# Refining a nanobody against a Tubulinosematidae Sm domain

Target, an Sm domain-containing protein from Tubulinosematidae: MPATNIFESFINKEISVKTQDTMYYGKLISIDGYLNCILENSTIVFNNNELKEDVLFIKGASIDHISIK

Starting nanobody (VHH), numbered sequentially along its chain: EVQLQASGGGFVQPGGSLRLSCAASGYTIGDHPMGWFRQAPGKEREFVSAIDSDSDDTTYYADSVKGRFTISRDNSKNTVYLQMNSLRAEDTATYYCAPVKKVSGSGDVSGYDYWGQGTQVTVSS

The site lies mostly on the target's β-strands. Nanobody CDR3 residues Lys101 and Val103 hydrogen-bond, backbone to backbone, with the target's Phe57–Lys59 stretch. Framework residues Phe37, Phe47 and Tyr60 cover a patch that includes target Ile29, Ile38 and Val55, while nanobody Arg45 and Asp52 form salt bridges with target Asp54 and Lys59, respectively.

All structures here are modeled, so every effect on binding is a prediction, not a measurement. Each design edits the nanobody and is compared with the running best, initially the starting sequence.

## CDR3 and the target strand

Design 1, D52Y/K101V/V103D, is predicted to bind far worse. No reliable complex emerges, so the new contacts are unknown. In CDR2, Asp52 gives up the charge that pairs with target Lys59, and in CDR3, Lys101 gives up the one that pairs with Glu53. Val103, nestled against target Tyr24, Leu56 and Ile58, becomes an acid ill suited to those surroundings. Any of these could be responsible.

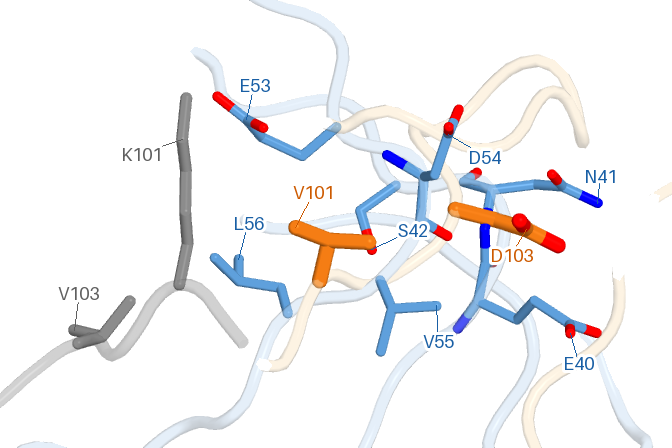
V103D and K101V overlaid on the earlier pose near target Glu53, Asp54, Val55 and Leu56, with old side chains gray, new ones orange and target residues blue. Each close-up shows one of several predicted models, with close polar atoms joined by dashes; the text goes by what most predictions agree on, which may be fewer bonds.

With K102V in CDR3, design 2, predicted affinity rises. Lys102 lay against target Phe57 and Lys59, putting like charges close together. Valine keeps both contacts and suits an extended backbone, and losing the repulsion probably helps. Nearby, nanobody Ser104 now meets Lys59, and Gly105 makes a backbone hydrogen bond to target Thr19. This becomes the running best.

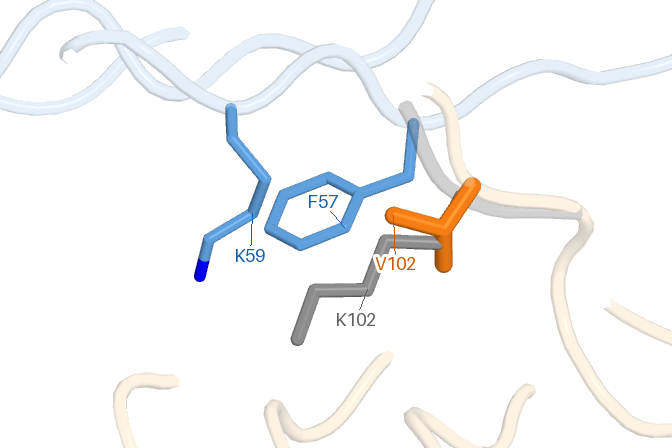
K102V beside target Phe57 and Lys59.

Design 3 makes S106R, further along CDR3, and predicted affinity holds steady. Like serine, arginine only grazes target Thr22 and Phe46, which may explain the indifference. Neighboring Gly107 gains a backbone hydrogen bond to Thr22, but the edit is not kept.

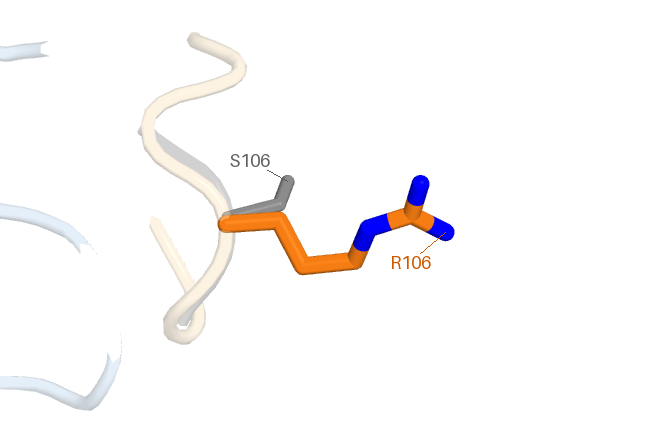
S106R, with no target residue near enough to be drawn.

V100Y, design 4, is predicted to diminish binding sharply. Val100 of CDR3 makes only light contact with target Ile38, Val55 and Phe57, and the tyrosine version yields no trustworthy binding mode. A large ring presumably cannot fit here: light contact need not mean spare room.

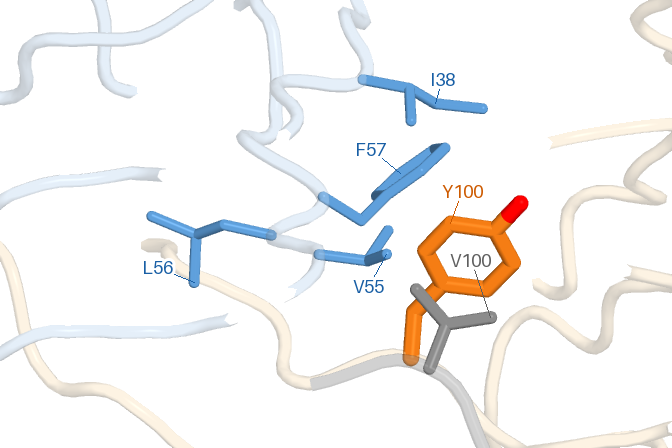
V100Y near target Ile38, Val55, Leu56 and Phe57.

## CDR2 and the CDR3 loop

Design 5, A50M/S106I/V109I, is predicted to bind more tightly. In CDR2, Ala50 hardly reached target Ile38, whereas flexible methionine rests on both Ile38 and Phe57. In CDR3, Ile109 firms up valine's faint contacts with target Ile44 and Leu56. Ile106 only brushes target Gln20, and the Gly105 bond to Thr19 disappears. Fuller hydrophobic packing is a plausible cause, though no single edit can be credited. All three enter the running best.

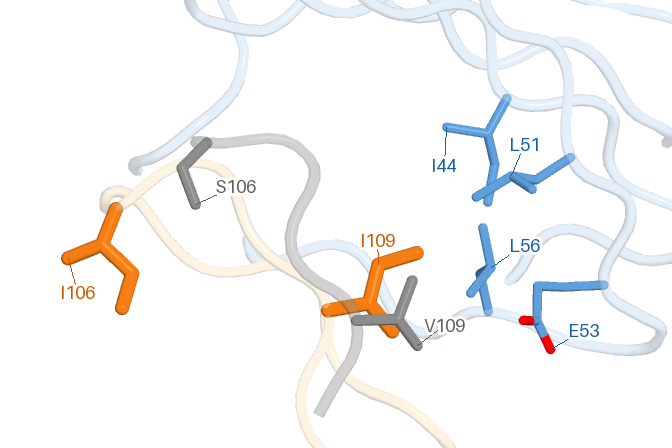
V109I and S106I, with target Ile44, Leu51, Glu53 and Leu56.

Predicted affinity is essentially unchanged by V103T, design 6. Threonine matches valine's branched shape, preserves its packing and strand pairing, and adds a hydrogen bond to target Tyr24. Nanobody Gly105 and Gly107 gain backbone bonds to target Thr19 and Thr22, while Phe47 loses touch with Val55. The cost of partly burying a hydroxyl may offset the gains. Valine stays.

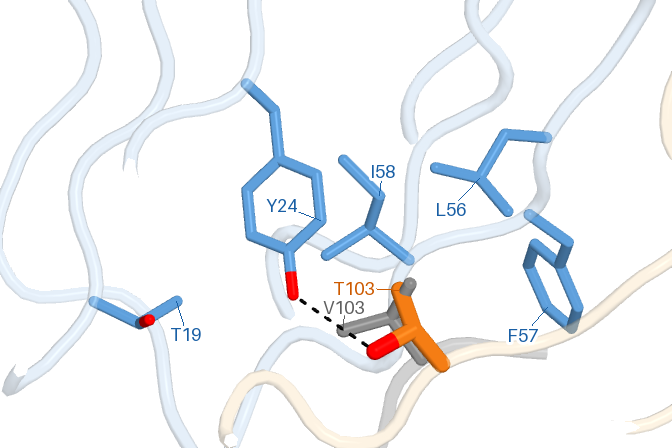
V103T among target Thr19, Tyr24, Leu56, Phe57 and Ile58.

Design 7 tries S104T in CDR3 and is predicted to bind about as well. Serine's backbone hydrogen bond to target Ser62 fades to a glancing contact, and the salt bridge from nanobody Arg45 to target Asp54 opens. Neither seems essential here. Serine stays.

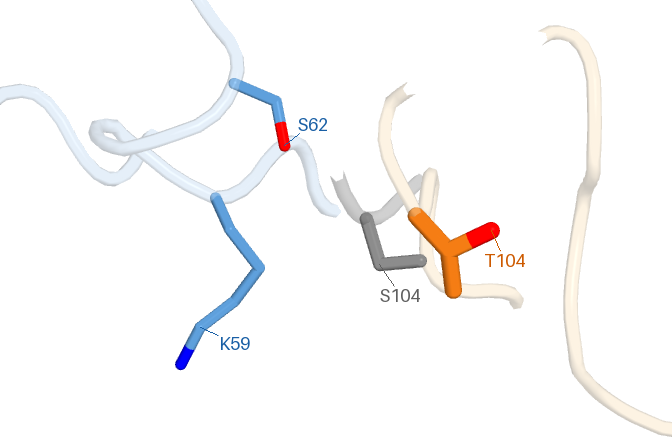
S104T near target Lys59 and Ser62.

I106R, design 8, is predicted to boost binding. Where isoleucine skimmed target Gln20, arginine lies against it and makes a backbone hydrogen bond to Thr19. Nanobody Gly107 also gains a backbone bond to target Tyr24. A long, polar side chain seems to suit this polar target loop. Arginine made no difference in design 3, but it replaced serine there and lacked Met50 and Ile109, so context may matter. This is the new running best.

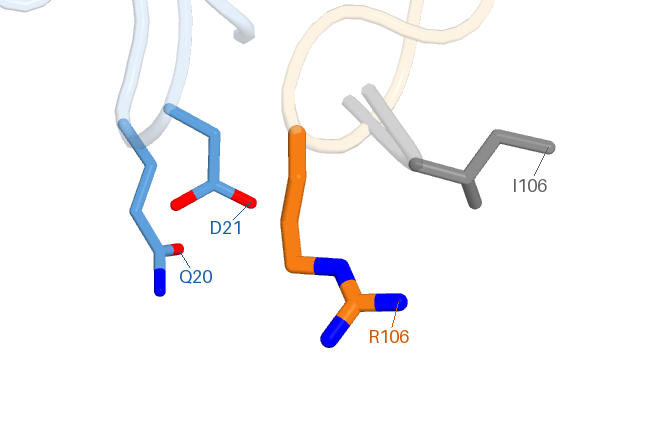
I106R beside target Gln20 and Asp21.

## Around target Phe57 and Lys59

Design 9 introduces P33Y in CDR1, and predicted affinity falls steeply. Tyrosine keeps proline's contact with target Phe57 and adds a hydrogen bond to Lys59. However, nanobody Asp52 loses both Phe57 and its Lys59 salt bridge, and Tyr60 leaves target Ser30. The larger ring appears to displace its neighbors.

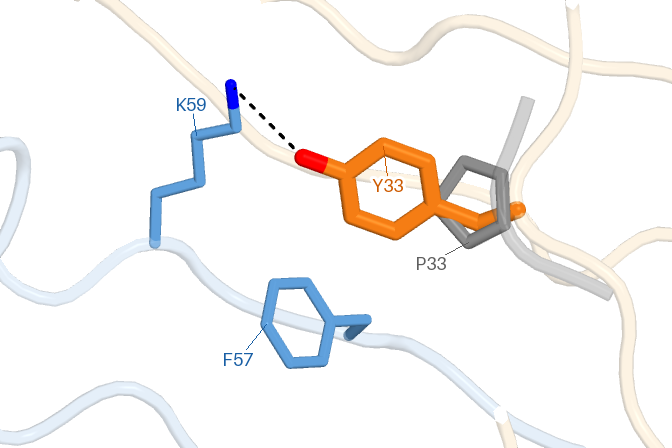
P33Y beside target Phe57 and Lys59.

D52F/V100Y/G107A, design 10, is predicted to bind much more weakly, and its position on the target is too uncertain to read. Phenylalanine cannot replace the salt bridge from Asp52 to target Lys59, and alanine may restrict the backbone where Gly107 bonds to Tyr24. V100Y was damaging alone in design 4, so it could account for the whole loss.

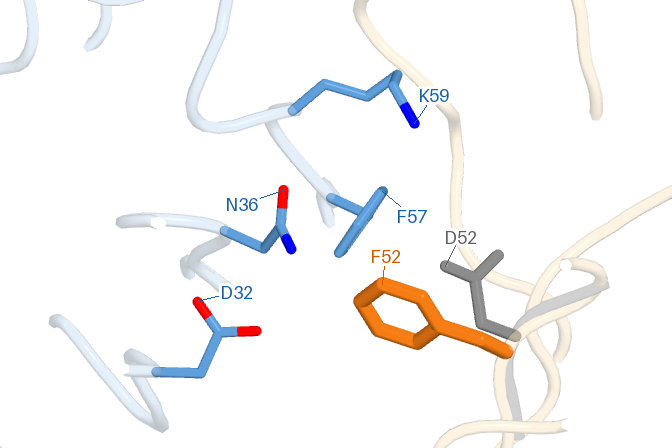
D52F with target Asp32, Asn36, Phe57 and Lys59.

Design 11, P33I, is predicted to bind far worse. Isoleucine still touches target Phe57, but nanobody Asp52 slips off that ring and Tyr60 loses target Ser30 and Asn36. The Lys59 salt bridge survives, so its loss cannot be the general problem at position 33. Proline's compact shape or fixed backbone may be what counts.

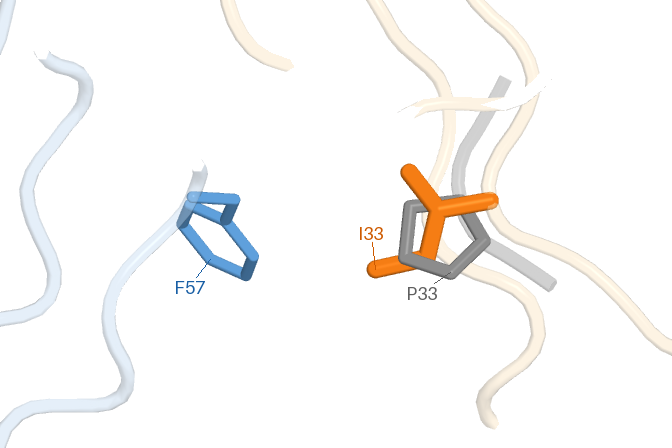
P33I against target Phe57.

For P33E/V102A/G105E, design 12, predicted affinity drops heavily. Glu33 still meets target Phe57, while the shorter Ala102 keeps Phe57 but no longer reaches Lys59. In CDR3, Glu105 exchanges glycine's backbone bond to target Ser62 for contact with Lys59 and Ala61, without a salt bridge. Nanobody Arg106 and Gly107 also let go of target Gln20 and Tyr24. Losing proline may be enough, but the effects cannot be separated.

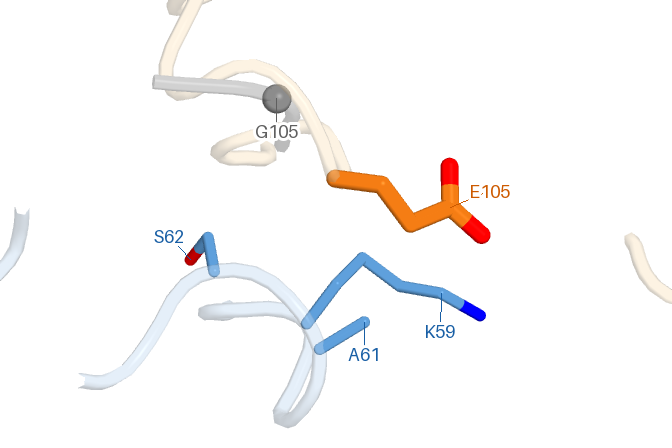
G105E near target Lys59, Ala61 and Ser62.

Design 13, P33L/V103T/G107F, is predicted to diminish binding greatly. Leu33 retains target Phe57, and Thr103 again bonds to Tyr24. Phe107 trades glycine's Tyr24 bond for packing against target Ile44, Phe46, Asn49 and Leu51, and nanobody Ser104 and Gly105 gain backbone bonds. Yet Arg45 and Asp52 lose their salt bridges, and Asp52 leaves Phe57. Since V103T was neutral earlier, suspicion falls on the other edits, particularly the proline replacement.

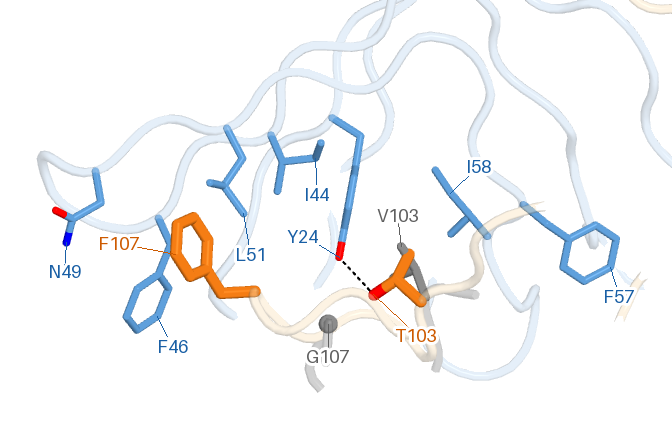
V103T and G107F with target Tyr24, Ile44, Phe46, Leu51, Phe57 and Ile58.

D52E, design 14, leaves predicted affinity about level. The longer acid keeps both the contact with target Phe57 and the salt bridge to Lys59, although nanobody Pro33 loses touch with Phe57. This suggests that the position tolerates either acid, and that proline offers more than that contact. Aspartate stays.

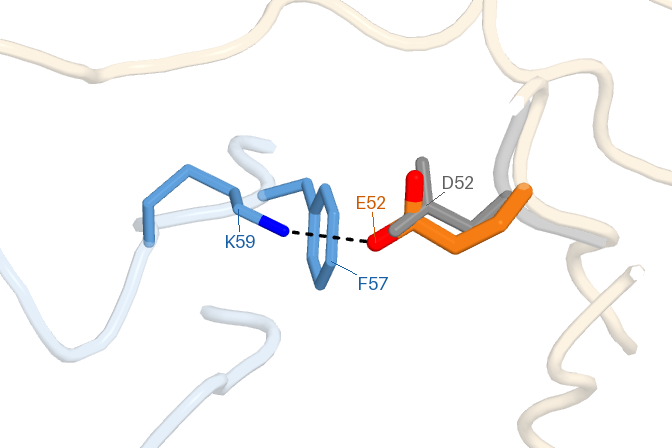
D52E beside target Phe57 and Lys59.

## The CDR1 and CDR3 flanks

Design 15, I109F in CDR3, is predicted to bind more weakly. Phenylalanine keeps isoleucine's contact with target Ile44 and adds Glu53, while nanobody Ser104 gains a backbone bond to Ser62. These contacts do not explain the decline, though a rigid ring beside an acid may be a poorer fit.

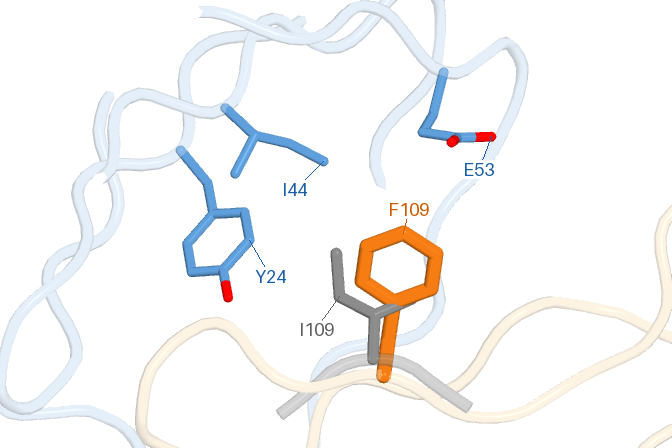
I109F near target Tyr24, Ile44 and Glu53.

With P33F in CDR1, design 16, predicted affinity falls a long way. The ring meets target Phe57, but as with tyrosine, nanobody Asp52 loses Phe57 and its Lys59 salt bridge, and Tyr60 loses Ser30. Tyrosine's hydroxyl was therefore probably not the problem.

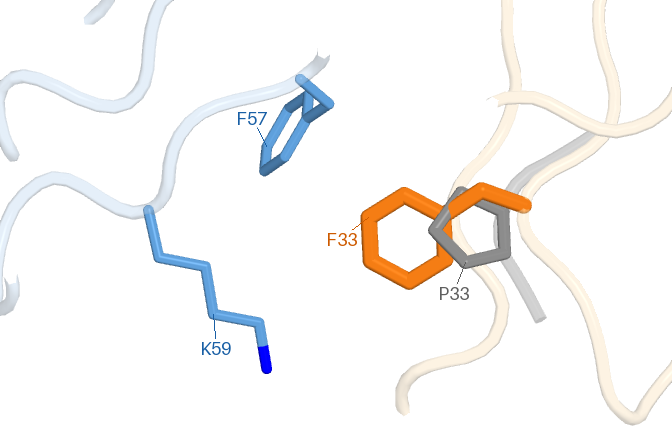
P33F beside target Phe57 and Lys59.

R106L in CDR3, design 17, is predicted to bind worse. Leucine lacks arginine's backbone bond to target Thr19 and scarcely reaches Gln20, and nanobody Ile109 comes away from Ile44. Like isoleucine, a branched hydrocarbon seems to offer this polar loop little.

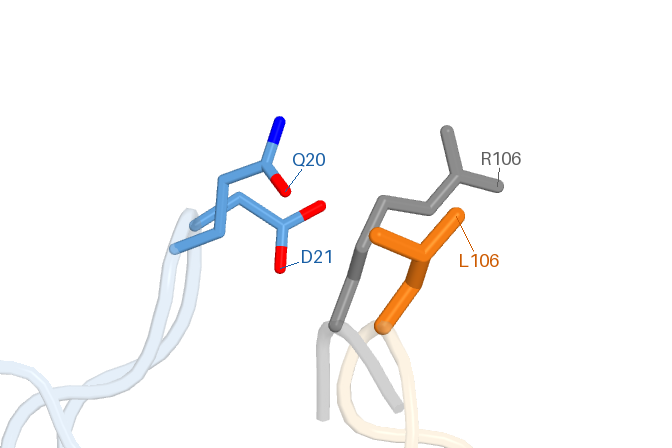
R106L near target Gln20 and Asp21.

## What this target wants

The overall best is design 8, which carries A50M/K102V/S106R/V109I. It has a confidently modeled interface and is predicted to bind far more tightly than the starting nanobody.

Final sequence: EVQLQASGGGFVQPGGSLRLSCAASGYTIGDHPMGWFRQAPGKEREFVSMIDSDSDDTTYYADSVKGRFTISRDNSKNTVYLQMNSLRAEDTATYYCAPVKVVSGRGDISGYDYWGQGTQVTVSS

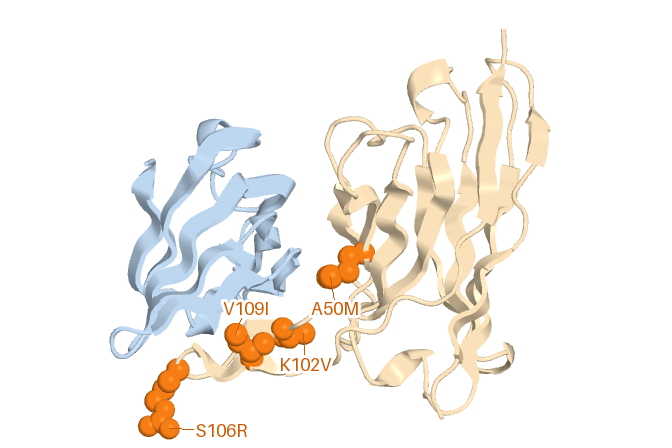
The final complex, with the target pale blue, the nanobody pale orange and side chains that differ from the start as orange spheres.

The predictions favor a binder that surrounds target Phe57 and pairs with its strand through positions 101 and 103. Position 102 does better with valine than with a lysine next to target Lys59, and position 103 accepts valine or threonine. Framework Phe37, Phe47 and Tyr60 cover the adjoining surface, though none was varied.

They also favor proline at 33, an acid at 52 facing target Lys59, and arginine over leucine or isoleucine at 106 beside Gln20. Met50 and Ile109 supply aliphatic packing, although their predicted benefit appears only in a combined edit.

The edits to avoid are replacements of Pro33 and aromatic rings at 100 or 109. Removing the acid at 52 or the glycines at 105 and 107 is suspect but untested alone. Extra contacts often bring no predicted gain here, especially when the residues around Phe57 lose theirs.